User: The target is an ester cyclase from Actinomycetes.

Target sequence: MNANVTTIATAVGMLNDGDVDGYVTTLYAPDAAVHGFPPDFPPTRDGIGAFMRTLRAGVPDVRITAQDIVADGDRVAVRFTVTGTHTGEVFGNPGTGAAIDAEGITIVEFRDGQVVERWNRLDEVALHTQIGAIPAPA

Starting minibinder sequence: LAEEFARASPEERREMRREMARIYAKEYGVNEAKLLAALRRMTDDQIVRLLKSKEGYLMPRFIEANVR

Here is the predicted structure of the unmutated complex.
């Protein structure tokens, strides 16, 4: 197995166990550049940490599941799902009790066993609809 | 603009929804009446959050889900 894939699996396990700091420091280089997250969060590993803590505060049972992984050298693509129950405030939206179920794809580039760049695409329409930030389609 | 909407009377808020529809329908190339109908389904708090989103993050996502 590609060592970079093992690192992703380890870090995601930490995240799902509630260890956001362990996830961030295990997976990301200190100078990692991050793309595709909301602009409220800095495009850095600290910004990913803040995003994950914000999400967990309102979705305490949040789980990230890697559905498909494709690795080629220093690049890894992951198709993943984000699931949980929206019971508290997320991005200013009070808890709705709704299920969260949003799919995403991310590409990461590794250097020396850590992510130095990430291009993320979460189904943000699904997420923001599910938490009540925007209305569901009529 | 979010602060202006938050302070506005209910009548002013209805007018602001119409103005938002006119402006954003032109900007995003979508049907104005359809956008207005979608904005009218939003609560006042949803409109405030839509207008407060940094760098217009939520508007294109709202339009994609509800107007396109």
């Amino acid at each position: 197995m590609n060592a970079n894939v093992t690192t992703i699996a380890t870090a995601v396990g930490m995240l799902n166990d509630g260890d956001v700091d362990g996830y961030v420091t295990t997976l990301y280089a200190p100078d990692a550049a991050v793309h595709g997250f909301p602009p409220d969060f800095p495009p850095t590993r600290d910004g990913i940490g803040a995003f994950m803590r914000t999400l967990r505060a309102g979705v305490p049972d949040v789980r990230i599941t890697a559905q498909d992984i494709v690795a080629d050298g220093d690049r890894v693509a992951v198709r993943f799902t984000v699931t949980g129950t929206h019971t508290g405030e997320v991005f200013g939206n009070p808890g709705t009790g709704a299920a969260i179920d949003a799919e995403g794809i991310t590409i990461v580039e590794f250097r020396d066993g850590q992510v130095v760049e990430r291009w993320n695409r979460l189904d943000e329409v699904a997420l923001h609809t599910q938490i009540g930030a925007i209305p569901a389609p009529a | 603009l979010a602060e202006e909407f938050a302070r506005a009377s209910p009548e002013e808020r209805r007018e602001m929804r119409r103005e938002m529809a006119r402006i954003y329908a032109k900007e995003y190339g979508v049907n104005e009446a359809k956008l207005l109908a979608a904005l009218r389904r939003m609560t006042d708090d949803q409109i405030v959050r839509l207008l407060k989103s940094k760098e217009g993050y939520l508007m294109p996502r709202f339009i994609e889900a509800n107007v396109r």

Expert: All structures and changes in binding discussed here come from prediction, not measurement.

User: What does K to E at position 34 of the binder do?

Expert: Predicted binding is unchanged, so the starting design stays. Neither side chain at this helix 3 position holds a contact with the target, although binder E64 now meets target V125.

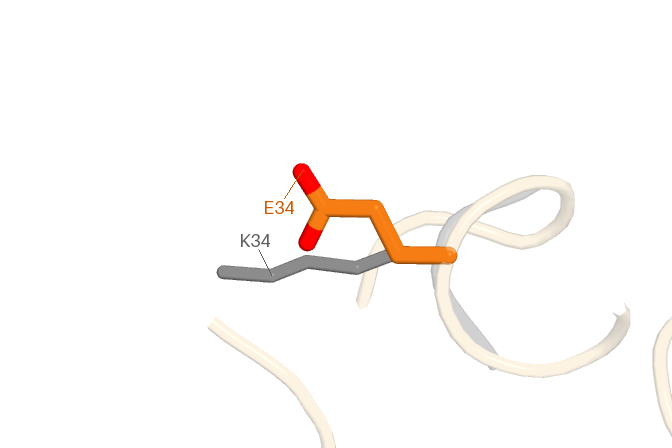
K to E at position 34, with the old side chain gray and the new one orange; target residues, blue in the close-ups, are too distant to appear here. Only one of the repeated predictions is pictured each time, with dashes for its possible hydrogen bonds; some don't hold up in repeat predictions, and the text doesn't count them.

User: And K to R at position 54?

Expert: This edit is predicted to be neutral and is not kept. In a binder loop, K54 lies against target P39 and D40, and R, also long and positively charged, does the same.

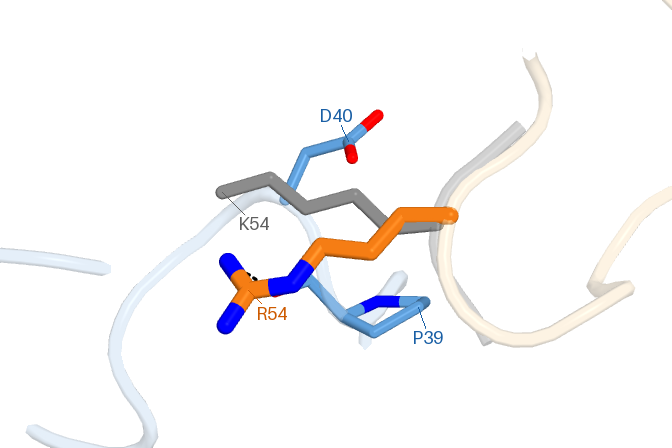
K to R at position 54, beside target P39 and D40.

User: What about Y to N at position 57?

Expert: It is predicted to weaken binding. Y57, in binder helix 5, rests against target P38, P39, E124 and H128 and hydrogen bonds to the last two. With N, the binder cannot be placed reliably, perhaps because a small amide cannot span those two stretches of the target.

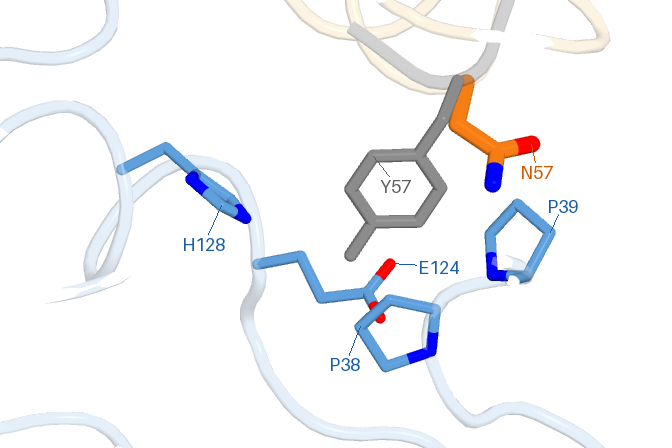
Y to N at position 57, overlaid on the earlier design's pose, with target P38, P39, E124 and H128.

User: And Y to Q at position 57?

Expert: This variant also scores below the starting design, and its placement is uncertain. Q reaches further than N and can hydrogen bond, so the missing ingredient may be the broad aromatic ring. Y57 stays.

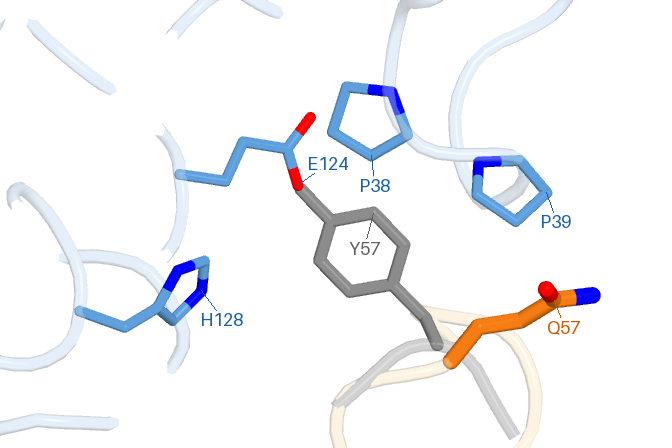
Y to Q at position 57, with target P38, P39, E124 and H128.

User: How does K to I at position 54 fare?

Expert: Predicted affinity falls, and no dependable bound arrangement emerges. Since K and R are both tolerated, this binder position seems to prefer a flexible, positive side chain beside the target's acidic D40. I is branched and uncharged.

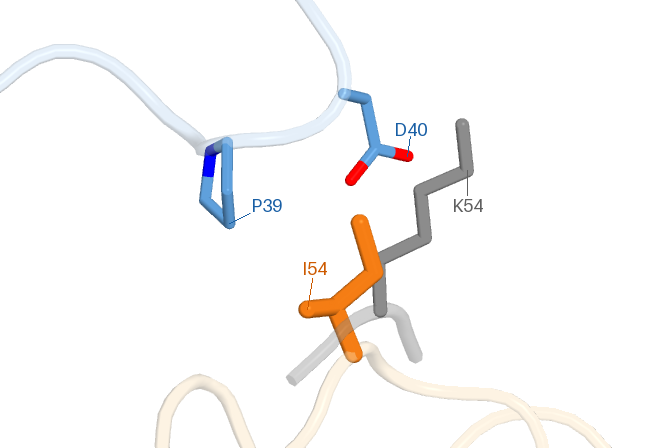
K to I at position 54, near target P39 and D40.

User: What happens with M to Y at position 42?

Expert: Predicted binding is reduced. The binder's loop residue M42 leans on target P135, whereas the variant has no clear docking position. A rigid ring may fit poorly where a flexible chain could adapt.

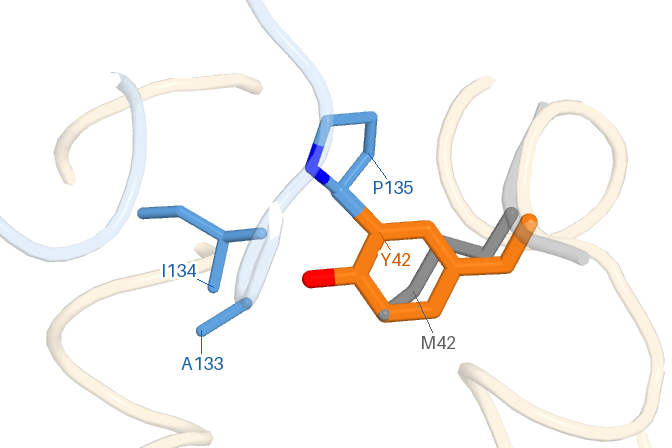
M to Y at position 42, with target A133, I134 and P135.

User: What about R to L at position 61?

Expert: Predicted affinity rises sharply, making this the best design so far. R61, in binder helix 5, contacts target E124 and V125 and forms a salt bridge with E124. L gives up the bridge, keeps both neighbors and adds target H128. Compact hydrophobic packing appears to suit this spot better than a charge pair.

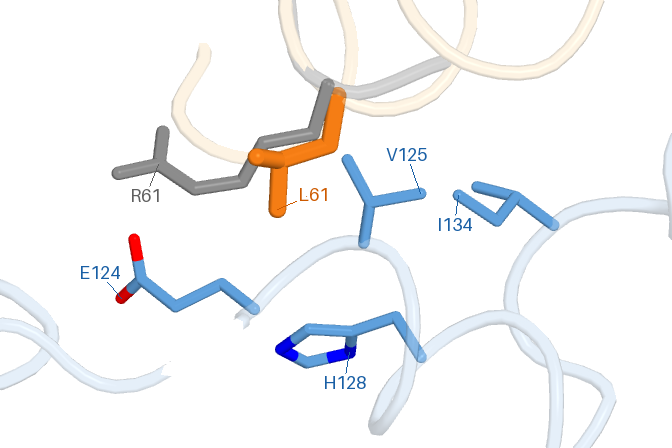
R to L at position 61, among target E124, V125, H128 and I134.

User: With L61 in place, what does D to A at position 45 do?

Expert: Predicted binding stays about the same, and D45 is retained. Neither residue makes a lasting target contact from this part of binder helix 4.

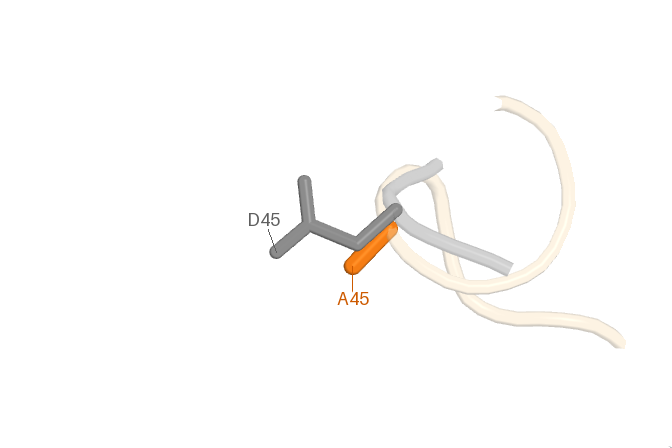
D to A at position 45, with no target residue near enough to show.

User: And Q to Y at position 46?

Expert: The edit is predicted to be strongly deleterious. Q46, in binder helix 4, hydrogen bonds to the backbone of target G132. With Y, the binding mode becomes uncertain, possibly because the bulky ring cannot reproduce that bond.

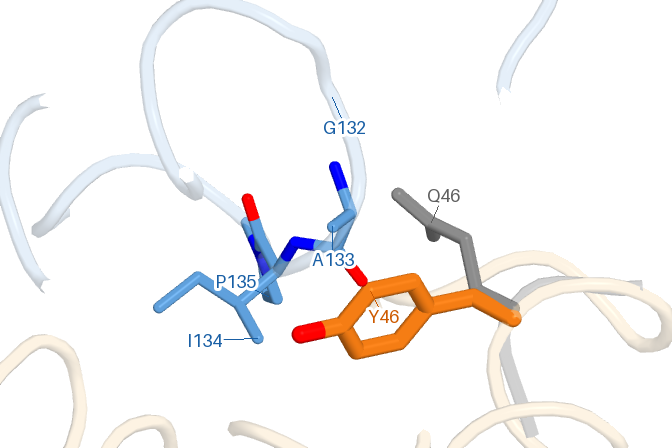
Q to Y at position 46, overlaid on the earlier design's pose, with target G132 through P135.

User: How about L to W at position 61?

Expert: It scores far below the best design so far. W still touches target E124 and V125 but loses H128. Binder Y57 also stops packing against target E124 and H128, though binder A65 gains V125. The large ring probably disturbs its neighbors, suggesting that size matters here as well as hydrophobicity.

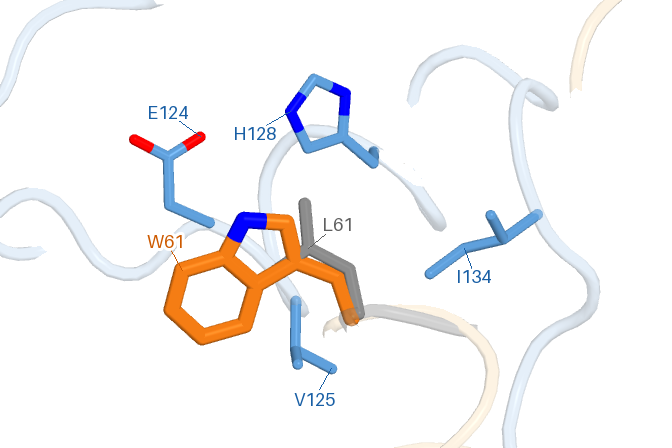
L to W at position 61, with target E124, V125, H128 and I134.

User: What does Q to E at position 46 give?

Expert: Predicted binding is greatly reduced, and the binder has no reliable placement. E resembles Q in shape but is negative and lacks the amide's hydrogen bond donor. Together with the Y variant, this suggests that the backbone of target G132 needs a donor of the right reach.

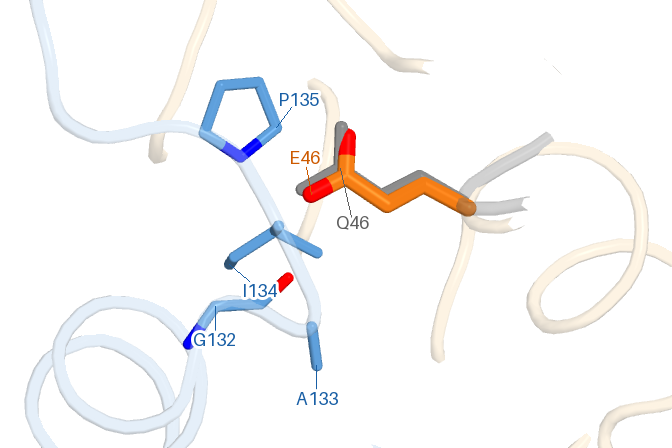
Q to E at position 46, overlaid on the earlier design's pose, with target G132 through P135.

User: And L to T at position 58?

Expert: Predicted affinity falls steeply. L58, in binder helix 5, sits against target H128, while the variant's position on the target is unresolved. T is shorter, more polar and less favorable in a helix, any of which could contribute.

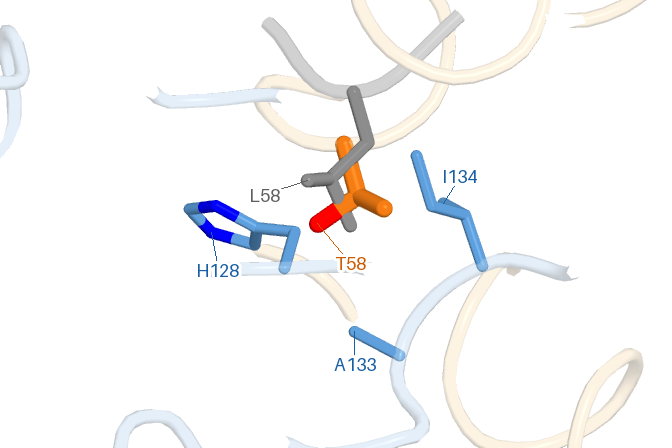
L to T at position 58, near target H128, A133 and I134.

User: What about P to K at position 60?

Expert: It is predicted to strengthen binding, and K60 joins L61 in the best design so far. Neither P nor K steadily touches the target, but binder R41 gains a hydrogen bond to the backbone of target A136. The effect is presumably indirect: replacing proline may let helix 5 take a more regular shape.

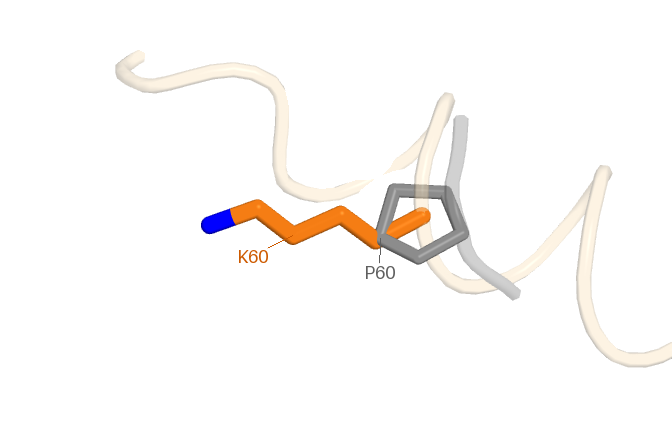
P to K at position 60, with no target residue close enough to draw.

User: How does R to K at position 41 fare?

Expert: It scores level with the best design so far, so R41 stays. In binder helix 3, K loses the bond to target A136, which suggests that this bond alone does not explain the benefit of K60.

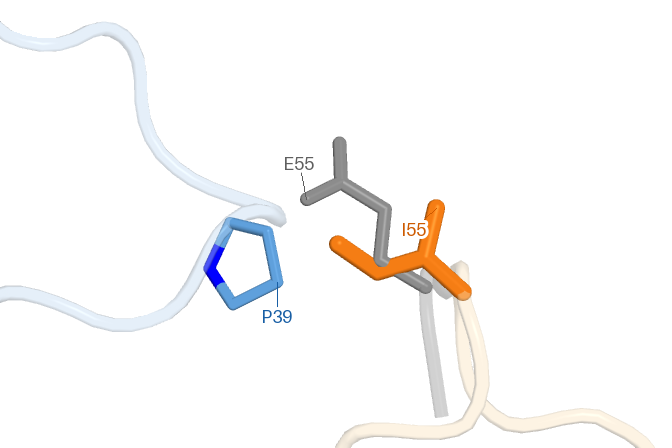
R to K at position 41, with target P135, A136 and A138.

User: And E to I at position 55?

Expert: This is predicted to weaken binding substantially. Both side chains touch target P39 from a binder loop, so the contacts do not explain the loss. The loop may prefer a polar or unbranched residue.

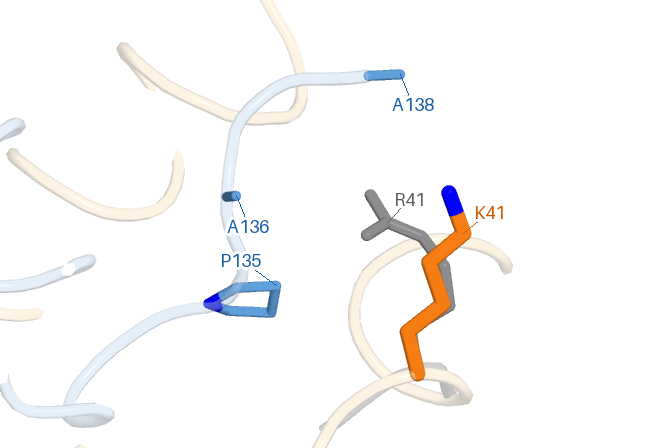
E to I at position 55, beside target P39.

User: What does D to A at position 45 do now that K60 is present?

Expert: It is again predicted to be neutral and is not carried forward. This binder position still has no persistent contact with the target.

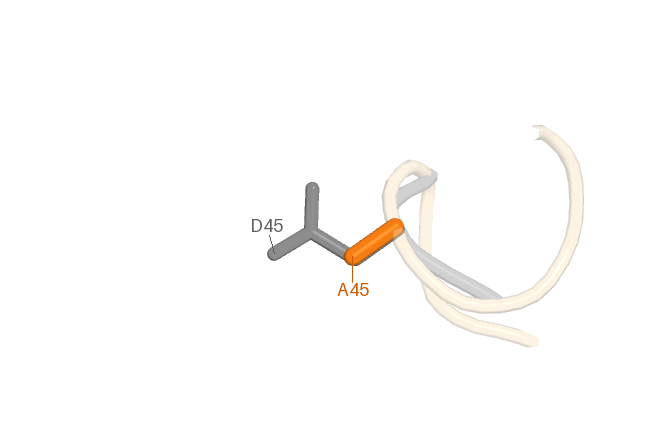
D to A at position 45, with no target residue in drawing range.

User: What about F to L at position 62?

Expert: Predicted binding is improved, and L62 enters the best design so far. From binder helix 5, both F and L pack against target I134 and P135, and binder R41 now packs against P135 too. The smaller hydrophobic side chain may let this target loop settle more snugly.

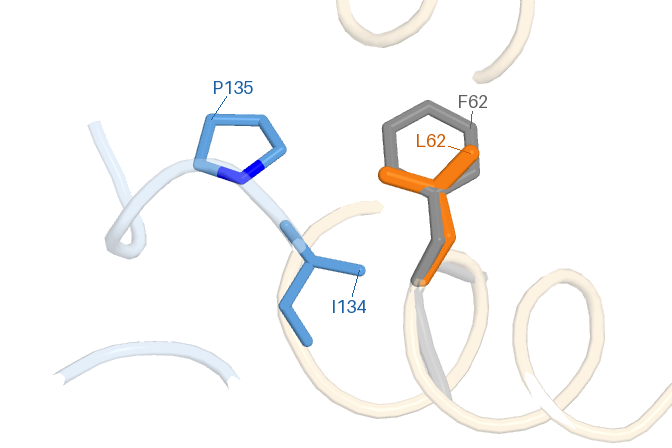
F to L at position 62, against target I134 and P135.

User: And L to F at position 58?

Expert: The variant scores below the best design so far. F keeps the contact with target H128, but binder Y57 trades its packing on H128 for a hydrogen bond, and binder R49 stops packing against target N93. With T also disfavored, position 58 seems to need a medium-sized hydrophobic residue.

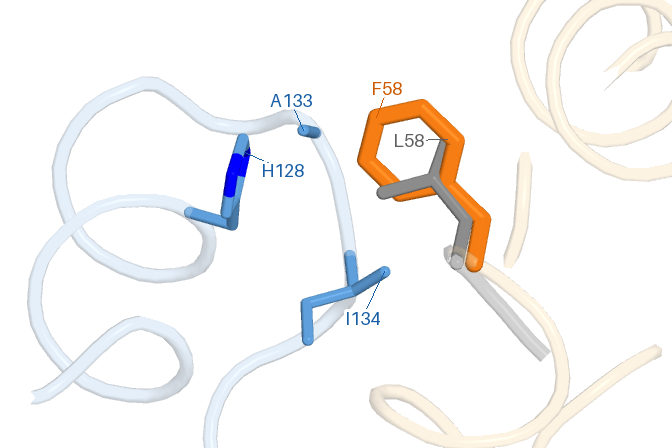
L to F at position 58, with target H128, A133 and I134.

User: What happens with N to Y at position 66?

Expert: Predicted affinity falls, so N66 stays. In binder helix 5, N hydrogen bonds to the backbone of target P135. Y keeps that bond, adds one to the backbone of target A136 and lies against P135 and P137. These extra contacts leave the decline unexplained.

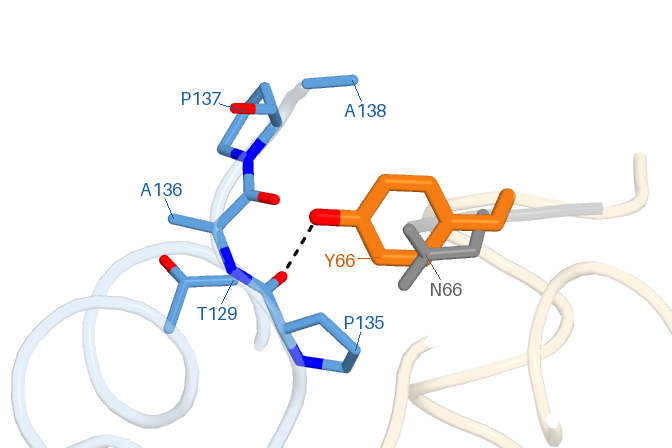
N to Y at position 66, with target T129 and P135 through A138.

User: Which design comes out best, and what does this target want from a binder?

Expert: The best carries R to L at position 61, P to K at position 60 and F to L at position 62. Its predicted binding is far stronger than the starting design's, and its interface is modelled with confidence.

Final sequence: LAEEFARASPEERREMRREMARIYAKEYGVNEAKLLAALRRMTDDQIVRLLKSKEGYLMKLLIEANVR

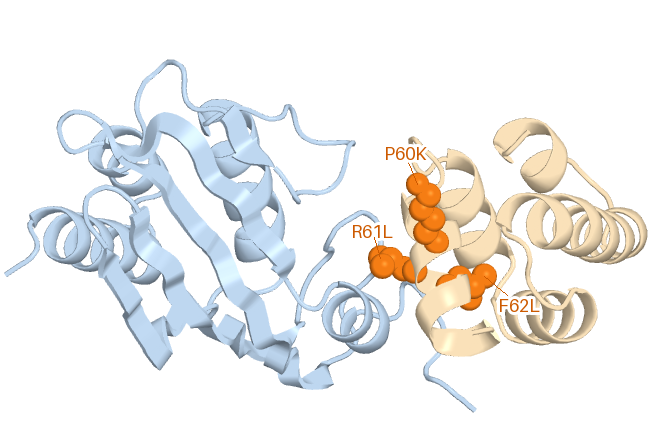
The final complex, with the target pale blue, the binder pale orange and side chains that differ from the start as orange spheres.

The predictions favor an aromatic Y57 bridging target P38 and P39 to E124 and H128, supported by medium-sized hydrophobic residues: L58 on target H128, L61 on E124 and H128, and L62 on I134 and P135. Around this core, they favor binder Q46 bonding to the backbone of target G132, a flexible M42 and a small polar N66 at target P135, and a positive residue at position 54 beside target D40. They also prefer E over I at position 55 and K over P at position 60.

They disfavor aromatic replacements at binder positions 42, 46, 58, 61 and 66, amides at 57, a negative charge at 46, and the beta-branched residues tried at 54, 55 and 58.